Mutations in a minibinder against a Serratia death-on-curing toxin

A target phenylalanine stood out in the site, surrounded by side chains from the binder's third and fourth helices. The target was a type II toxin-antitoxin system death-on-curing family toxin from Serratia, and the binder had 87 residues. Nothing was measured experimentally; all structures and binding outcomes were computed.

Target sequence: MIFLTAEDIAEFNAEIVPHGRQDGSKVEAVANRVLNAYHYENVTDVYRLAALYLIAISHGHIFLDGNKRTAFQSMALFLGINGIALREDAELG

Starting binder: MEREREFERFERERERKILEELIKLIKAQAPSGEVNEEAYALAAILANTSDREQRREARRKFLKAVEKFESENSADFEAFLKLLDKL

Predicted structure:
């Protein structure tokens, strides 16, 4: 199981919200929250861990703006680095 | 006292139900049709690369690949937003 770093999460938000201030301690706390769930709370299902990223980022008041979009990007990356591809949008161009 | 504990239990149960719905949506992202090959390839780079500069570039490209998914008015993205608003 490969986990996101705090840098992964912070860099997504920095791209989504240029010039936004970030609280590095809160971002580190989210990264650690997911690791703790896996290592100490026996949360080993990849989809439950992905959901944890989504919830912890979107509702943790981590960033001033872009929390939901950052959460989605982070969840998507977590799935991908663990071998679960996203489906293409319905547009097959 | 007793009512306060039942309210907290009710809130946990409500959150659990929403979590189960989120997990269903997340599982639905697994391909039943065409795969977002660009995002998948970039995720594979991030899984295997420790160089900070290469990782930053891959993250930036990954964001753009998934942004197309979001900006192309995906029903899946809107479903995630609706569930998150309920939490």
């Amino acid at each position: 199981m490969i986990f996101l770093t705090a840098e992964d999460i912070a860099e997504f938000n920095a791209e989504i919200v240029p010039h936004g201030r970030q609280d590095g301690s809160k971002v580190e706390a989210v990264a650690n929250r997911v690791l703790n769930a896996y290592h100490y709370e026996n949360v080993t299902d990849v989809y439950r861990l992905a959901a944890l990223y989504l919830i912890a980022i979107s509702h943790g008041h981590i960033f001033l703006d872009g929390n939901k979009r950052t959460a989605f990007q982070s969840m998507a990356l977590f799935l991908g680095i663990n071998g679960i591809a996203l489906r293409e949008d319905a547009e097959l161009g | 006292m007793e009512r306060e504990r039942e309210f907290e239990r009710f809130e946990r149960e409500r959150e659990r139900k929403i979590l189960e719905e989120l997990i269903k949506l997340i599982k639905a992202q697994a391909p039943s049709g065409e795969v977002n090959e660009e995002a998948y390839a970039l995720a594979a780079i991030l899984a295997n690369t420790s160089d900070r500069e290469q990782r930053r570039e891959a993250r930036r490209k990954f964001l753009k690949a998934v942004e197309k998914f979001e900006s192309e008015n995906s029903a899946d993205f809107e479903a995630f937003l609706k569930l998150l608003d309920k939490l």

Each candidate was made from the running best, and its mutations were carried forward only where stated.

1. The first candidate had proline in place of Asn36, a loop residue that shared a backbone hydrogen bond with target Leu86. According to the prediction, it bound far worse than the starting design. No reliable pose emerged. Proline lacks an amide hydrogen and restricts the backbone, which may have disrupted the loop's fit.

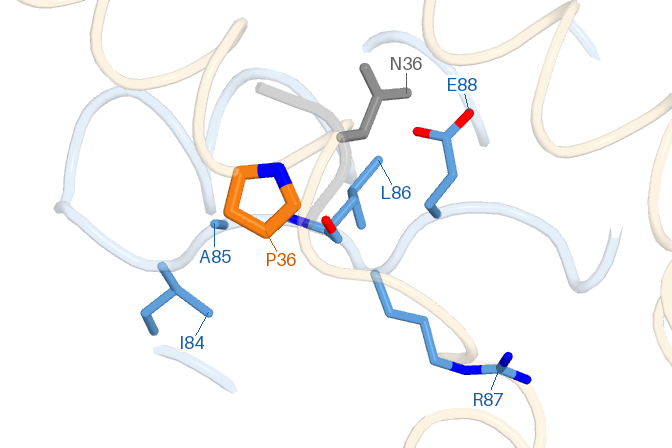
Proline in place of Asn36, overlaid on the earlier pose near target Leu86, with the old side chain gray, the new orange and target residues blue. Each close-up shows one of several predicted models, with close polar atoms joined by dashes; the discussion ignores those that don't recur across predictions.

2. Phenylalanine went in place of Pro31, a loop residue resting on target Arg87. The bottom line was much poorer predicted binding. The ring only grazed Arg87, the binder shifted, and binder Gln29 lost its backbone bond to that arginine. Proline's rigidity had perhaps helped shape the loop.

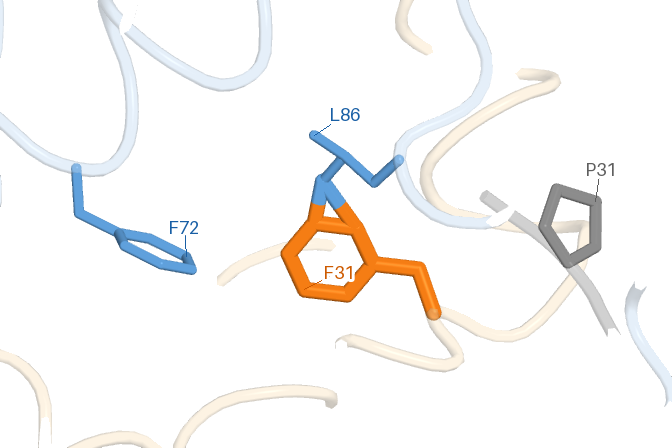
Phenylalanine in place of Pro31 near target Phe72 and Leu86, with the old binder overlaid.

3. This candidate combined leucine in place of Ile26, valine in place of Asn36, leucine in place of Ala43 and tyrosine in place of Asp85. On the target, the originals respectively met the patch around Met75, Leu86, Gly80 with Ile81, and Lys68. The computed outcome, compared with the running best, was a large loss. The binder could not be placed confidently, and no mutation could be singled out.

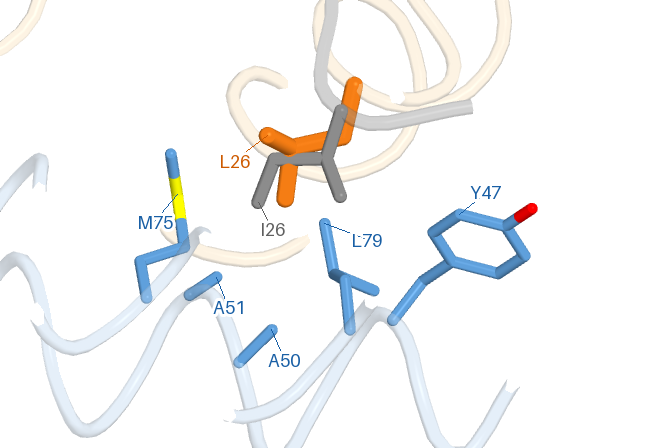
Leucine in place of Ile26, with target Tyr47, Met75 and Leu79.

4. Leucine in place of Arg9, which had no steady partner, accompanied proline in place of Asn36 and lysine in place of Arg59, which formed salt bridges with target Glu7 and Asp8. Once these were introduced, the modelled binder became far weaker. Its pose was uncertain, and the proline, damaging alone, could have sufficed.

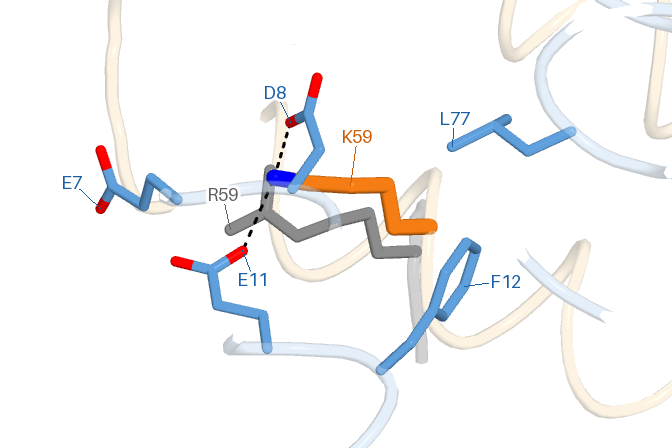
Lysine in place of Arg59, with target Glu7, Asp8 and Glu11.

5. Threonine went in place of Ile26, which reached from helix 1 to target Tyr47, Ala50, Ala51, Met75 and Leu79. In this binder, the mutation sharply reduced predicted binding. No dependable pose remained, suggesting that a smaller, polar side chain suited this hydrophobic patch poorly.

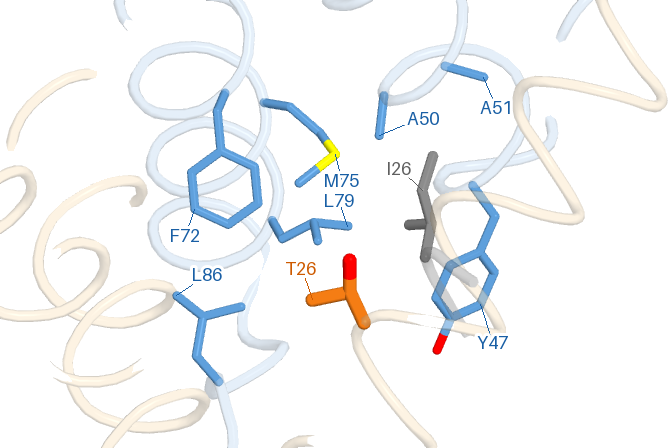
Threonine in place of Ile26, overlaid on the earlier pose near target Tyr47 and Met75.

6. Isoleucine went in place of Leu22, a helix 1 residue lying against target Leu54 and Ile55. Against the running best, it likely won on predicted binding and was kept. Of those partners only Ile55 remained, so the contacts did not explain the gain.

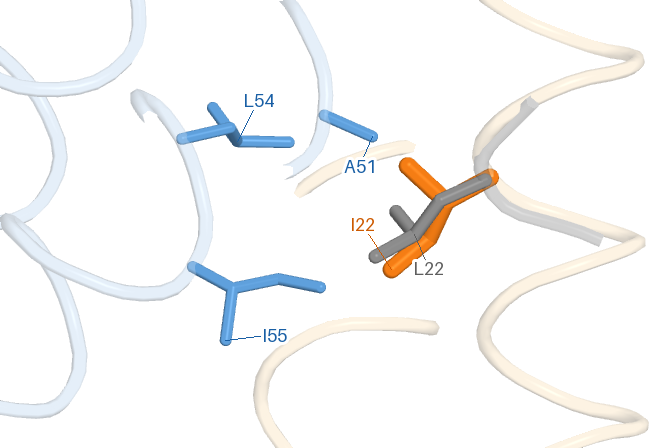
Isoleucine in place of Leu22, with target Leu54 and Ile55.

7. Next came glutamine in place of Lys27, which leaned on target Tyr47 from helix 1. According to the prediction, this variant bound worse than the running best. Glutamine still touched Tyr47. The binder's loop lost backbone bonds to target Leu86 and Glu88, though the connection was unclear.

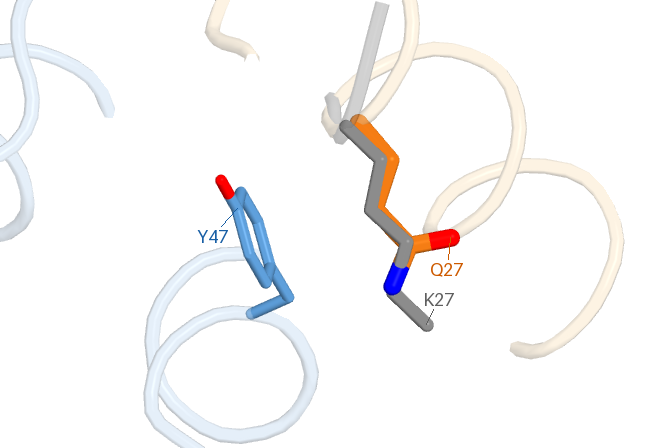
Glutamine in place of Lys27, with target Tyr47.

8. Leucine in place of the unengaged Arg9 joined lysine in place of Arg59 and methionine in place of Leu63. From helix 3, Arg59 had met target Asp8 and Glu11, while Leu63 met target Phe12, Glu15, Ile16 and Gln73. The bottom line was poorer predicted binding. Both replacements kept those partners, but binder Leu84 lost its hydrogen bond to target His59. The cause remained unresolved.

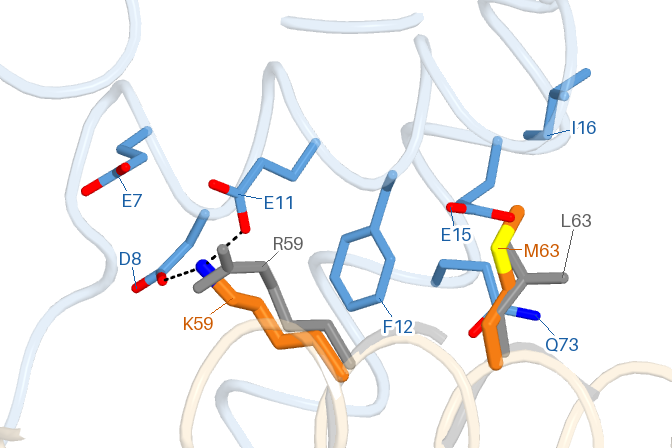
Methionine in place of Leu63 and lysine in place of Arg59, with target Asp8, Glu11 and Phe12.

9. Methionine in place of Leu63 was then tried alone, at the same patch around target Phe12. Relative to the running best, the computed outcome was a large loss. Methionine kept the packing partners, but hydrogen bonds to target Gln73 and, elsewhere, Glu88 disappeared. The flexible side chain perhaps settled poorly in this particular background.

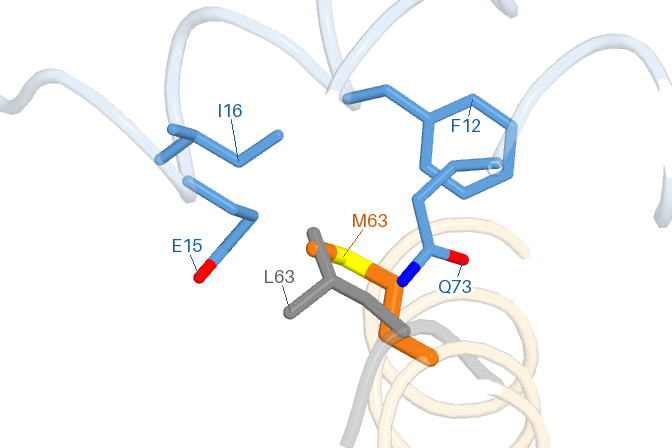
Methionine in place of Leu63, with target Phe12 and Gln73.

10. Aspartate went in place of Leu84, which touched target Leu54, Ser58 and His59 from helix 4. Once it was introduced, the binder became far weaker in the model. Aspartate hydrogen-bonded to His59 but left the other partners, and its charge was probably costly beside a hydrophobic surface.

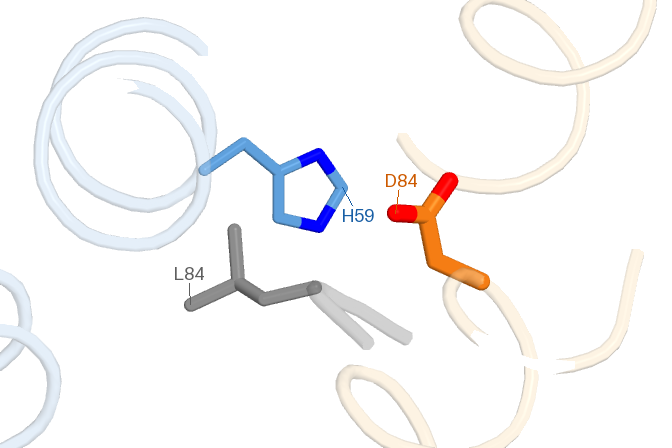
Aspartate in place of Leu84 near target His59, with the old binder overlaid.

11. This candidate carried glutamate in place of Ile22, phenylalanine in place of Ala75, arginine in place of Asp76 and isoleucine in place of Ala79. Ile22 had touched target Ile55, Asp76 had paired with target Arg87, and the alanines had no steady partners. In this binder, the set greatly reduced predicted binding. Glutamate lay on target Leu54, while arginine bonded to target Asp89 and the Arg87 backbone. Charge against leucine was one possible cause.

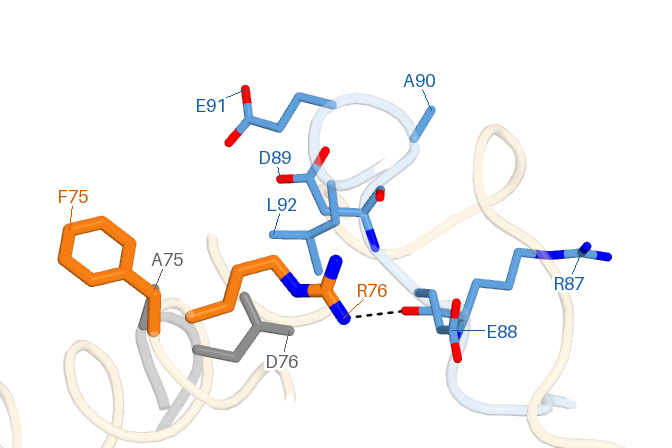
Arginine in place of Asp76 and phenylalanine in place of Ala75, with target Arg87 and Asp89.

12. Methionine went in place of Val35, a loop residue touching target Ala85. Against the running best, it likely lost on predicted binding, and heavily. Methionine found no stable partner, and the loop's backbone bonds to target Leu86 and Glu88 vanished, suggesting a disturbed fit in this design.

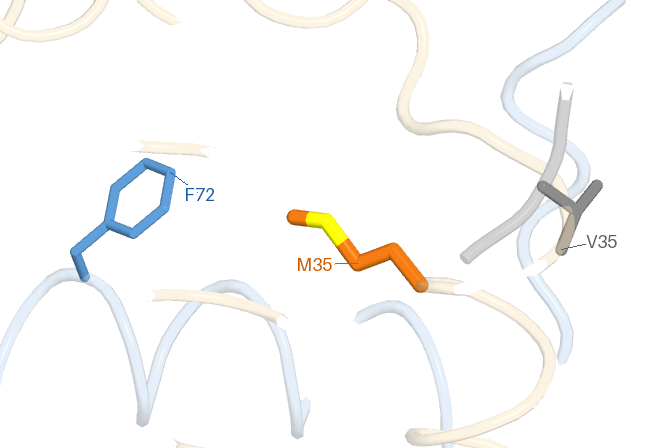
Methionine in place of Val35, with target Phe72 and the old binder overlaid.

13. The mutations were alanine in place of Arg5, leucine in place of Gln29, valine in place of Ala39 and tyrosine in place of Asn48. Only Gln29 had a steady contact, its backbone bond to target Arg87. According to the prediction, the candidate bound better, and it became the running best. Leucine kept that bond and reached target Phe72, tyrosine met target Ile2, and valine brushed target Ala85 and Leu86. Added hydrophobic contact plausibly helped, although no mutation was isolated.

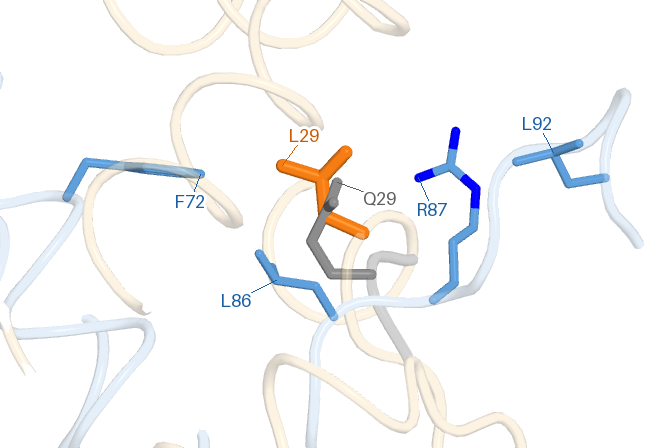
Leucine in place of Gln29, with target Phe72 and Arg87.

14. Tryptophan in place of Leu19 accompanied methionine in place of both Val35 and Leu63. Leu19 and Val35 had only skimmed the target, while Leu63 met target Glu15, Ile16 and Gln73. The bottom line was improved predicted binding, and all three were kept. Tryptophan covered target Ala51, Leu52 and Ile55, binder Met63 added target Phe12, and binder Met35 made only glancing contact. The broad indole ring was an attractive explanation, but the methionines had been tried singly only in an earlier background, leaving the credit open.

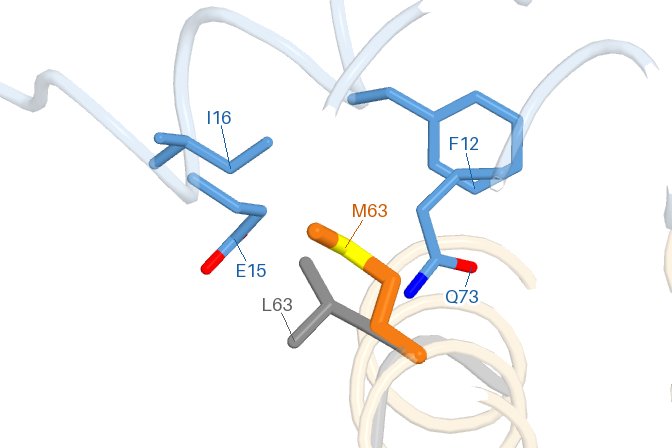
Methionine in place of Leu63, with target Phe12, Ile16 and Gln73.

15. Asparagine went in place of Ala43, which faced target Gly80 from helix 2. The computed outcome against the running best was about a wash. Asparagine also reached target Ile81, while binder Asn36 lost its backbone bond to target Leu86, so the changes may have cancelled.

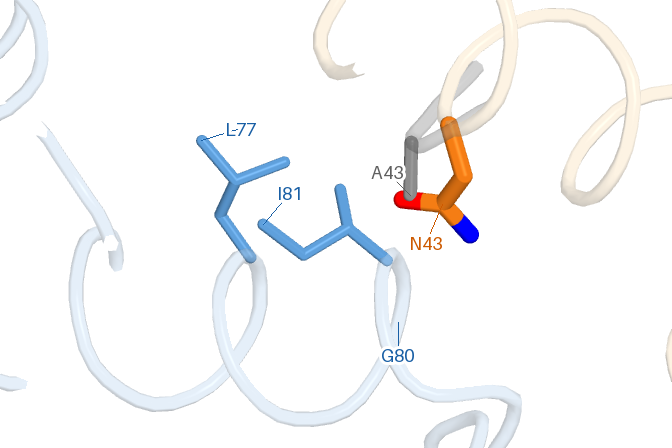
Asparagine in place of Ala43, with target Gly80 and Ile81.

16. Glutamine in place of Lys27 returned, with the lysine still resting on target Tyr47. Once it was introduced, the modelled binder became neither appreciably tighter nor weaker. Glutamine preserved the contact, and its earlier penalty apparently depended on the surrounding sequence.

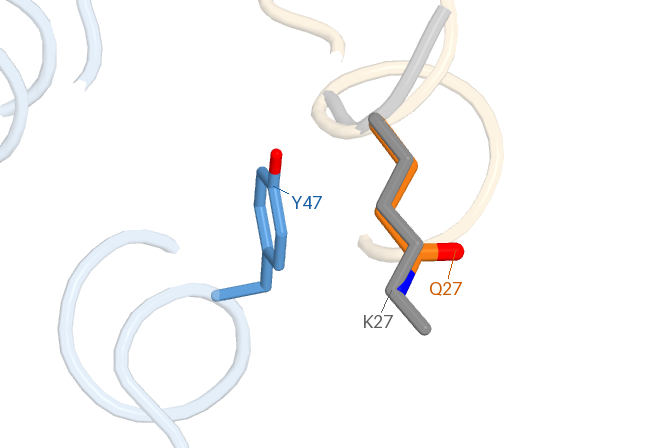
Glutamine in place of Lys27, beside target Tyr47.

17. This candidate had phenylalanine in place of Ile23, serine in place of Glu34 and tyrosine in place of Phe69. The originals respectively touched target Arg48, Arg87, and Leu86 with Arg87. In this binder, the combination strongly reduced predicted binding. Phenylalanine met target Tyr47, serine lost steady contact, and tyrosine met target Phe72. Binder Ile26 and Ser32 both left Tyr47, possibly crowded out by the new ring.

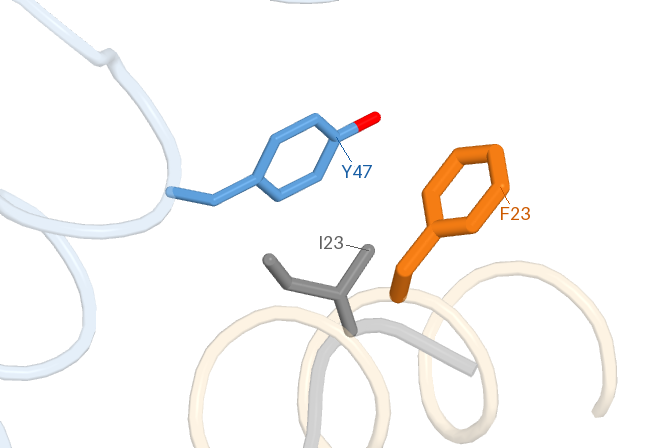
Phenylalanine in place of Ile23 near target Tyr47, with the old binder overlaid.

18. Phenylalanine went in place of Asp76, the helix 4 salt-bridge partner of target Arg87. Against the running best, it likely lost on predicted binding. The ring touched target Gly93 instead, probably a poor exchange for a charge pair.

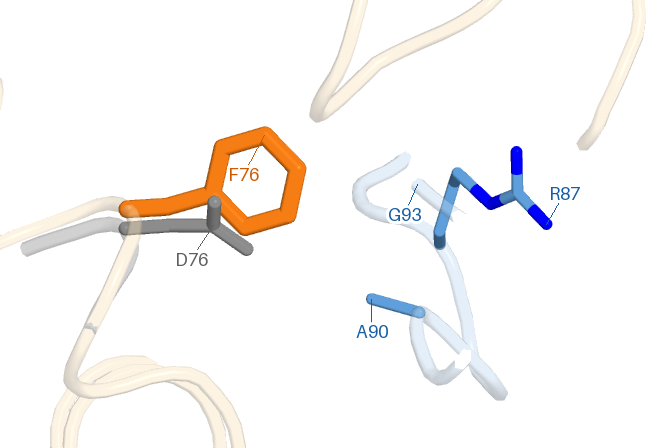
Phenylalanine in place of Asp76, with target Arg87 and Gly93.

19. Glycine in place of Ala30 and arginine in place of Pro31 came with isoleucine in place of Arg59 and phenylalanine in place of Glu67. The loop pair had contacted target Tyr47, Leu86 and Arg87, and the helix 3 pair had formed salt bridges with target Glu11 and Arg69. According to the prediction, this variant bound far worse. Both bridges disappeared and glycine made little contact, although arginine gained a backbone bond to target Ala85 and phenylalanine reached target Ile16. A looser loop and lost charge pairing may both have contributed.

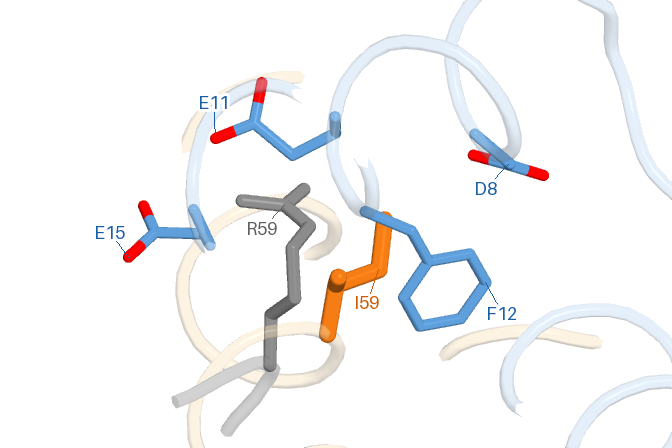
Isoleucine in place of Arg59, with target Glu11 and Phe12.

Candidate 14 was the best overall. It retained the mutations from candidates 6 and 13, had a confidently modelled interface, and was predicted to bind far better than the start.

Final binder: MEREAEFERFERERERKIWEEIIKLIKALAPSGEMNEEVYALAAILAYTSDREQRREARRKFMKAVEKFESENSADFEAFLKLLDKL

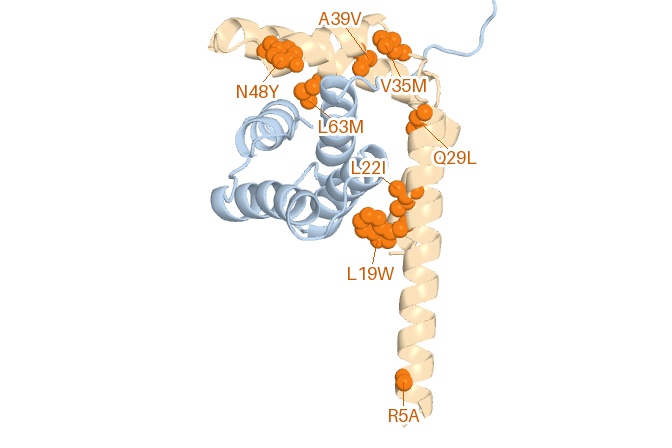
The final complex, with the target pale blue, the binder pale orange and side chains that differ from the start as orange spheres.

The predictions favored hydrophobic side chains at binder positions 19, 22, 26 and 84, covering the target surface around Ala51, Leu54, Ile55 and Met75. The best design used tryptophan, isoleucine, isoleucine and leucine there, and set binder Leu29, Phe77 and Phe80 against target Phe72. They also favored keeping binder Pro31 and Asn36 along the target loop at Leu86 and Arg87, and an acid at binder position 76 opposite that arginine. Binder Arg59 and Glu67 supplied further charge pairs, although neither was tested alone.

The predictions disfavored polar or charged replacements for binder Ile26 and Leu84, proline at position 36, and phenylalanine at 31 or 76. Methionine at 35 or 63 and glutamine at 27 depended on context, so their effects in one design were a poor guide to the next.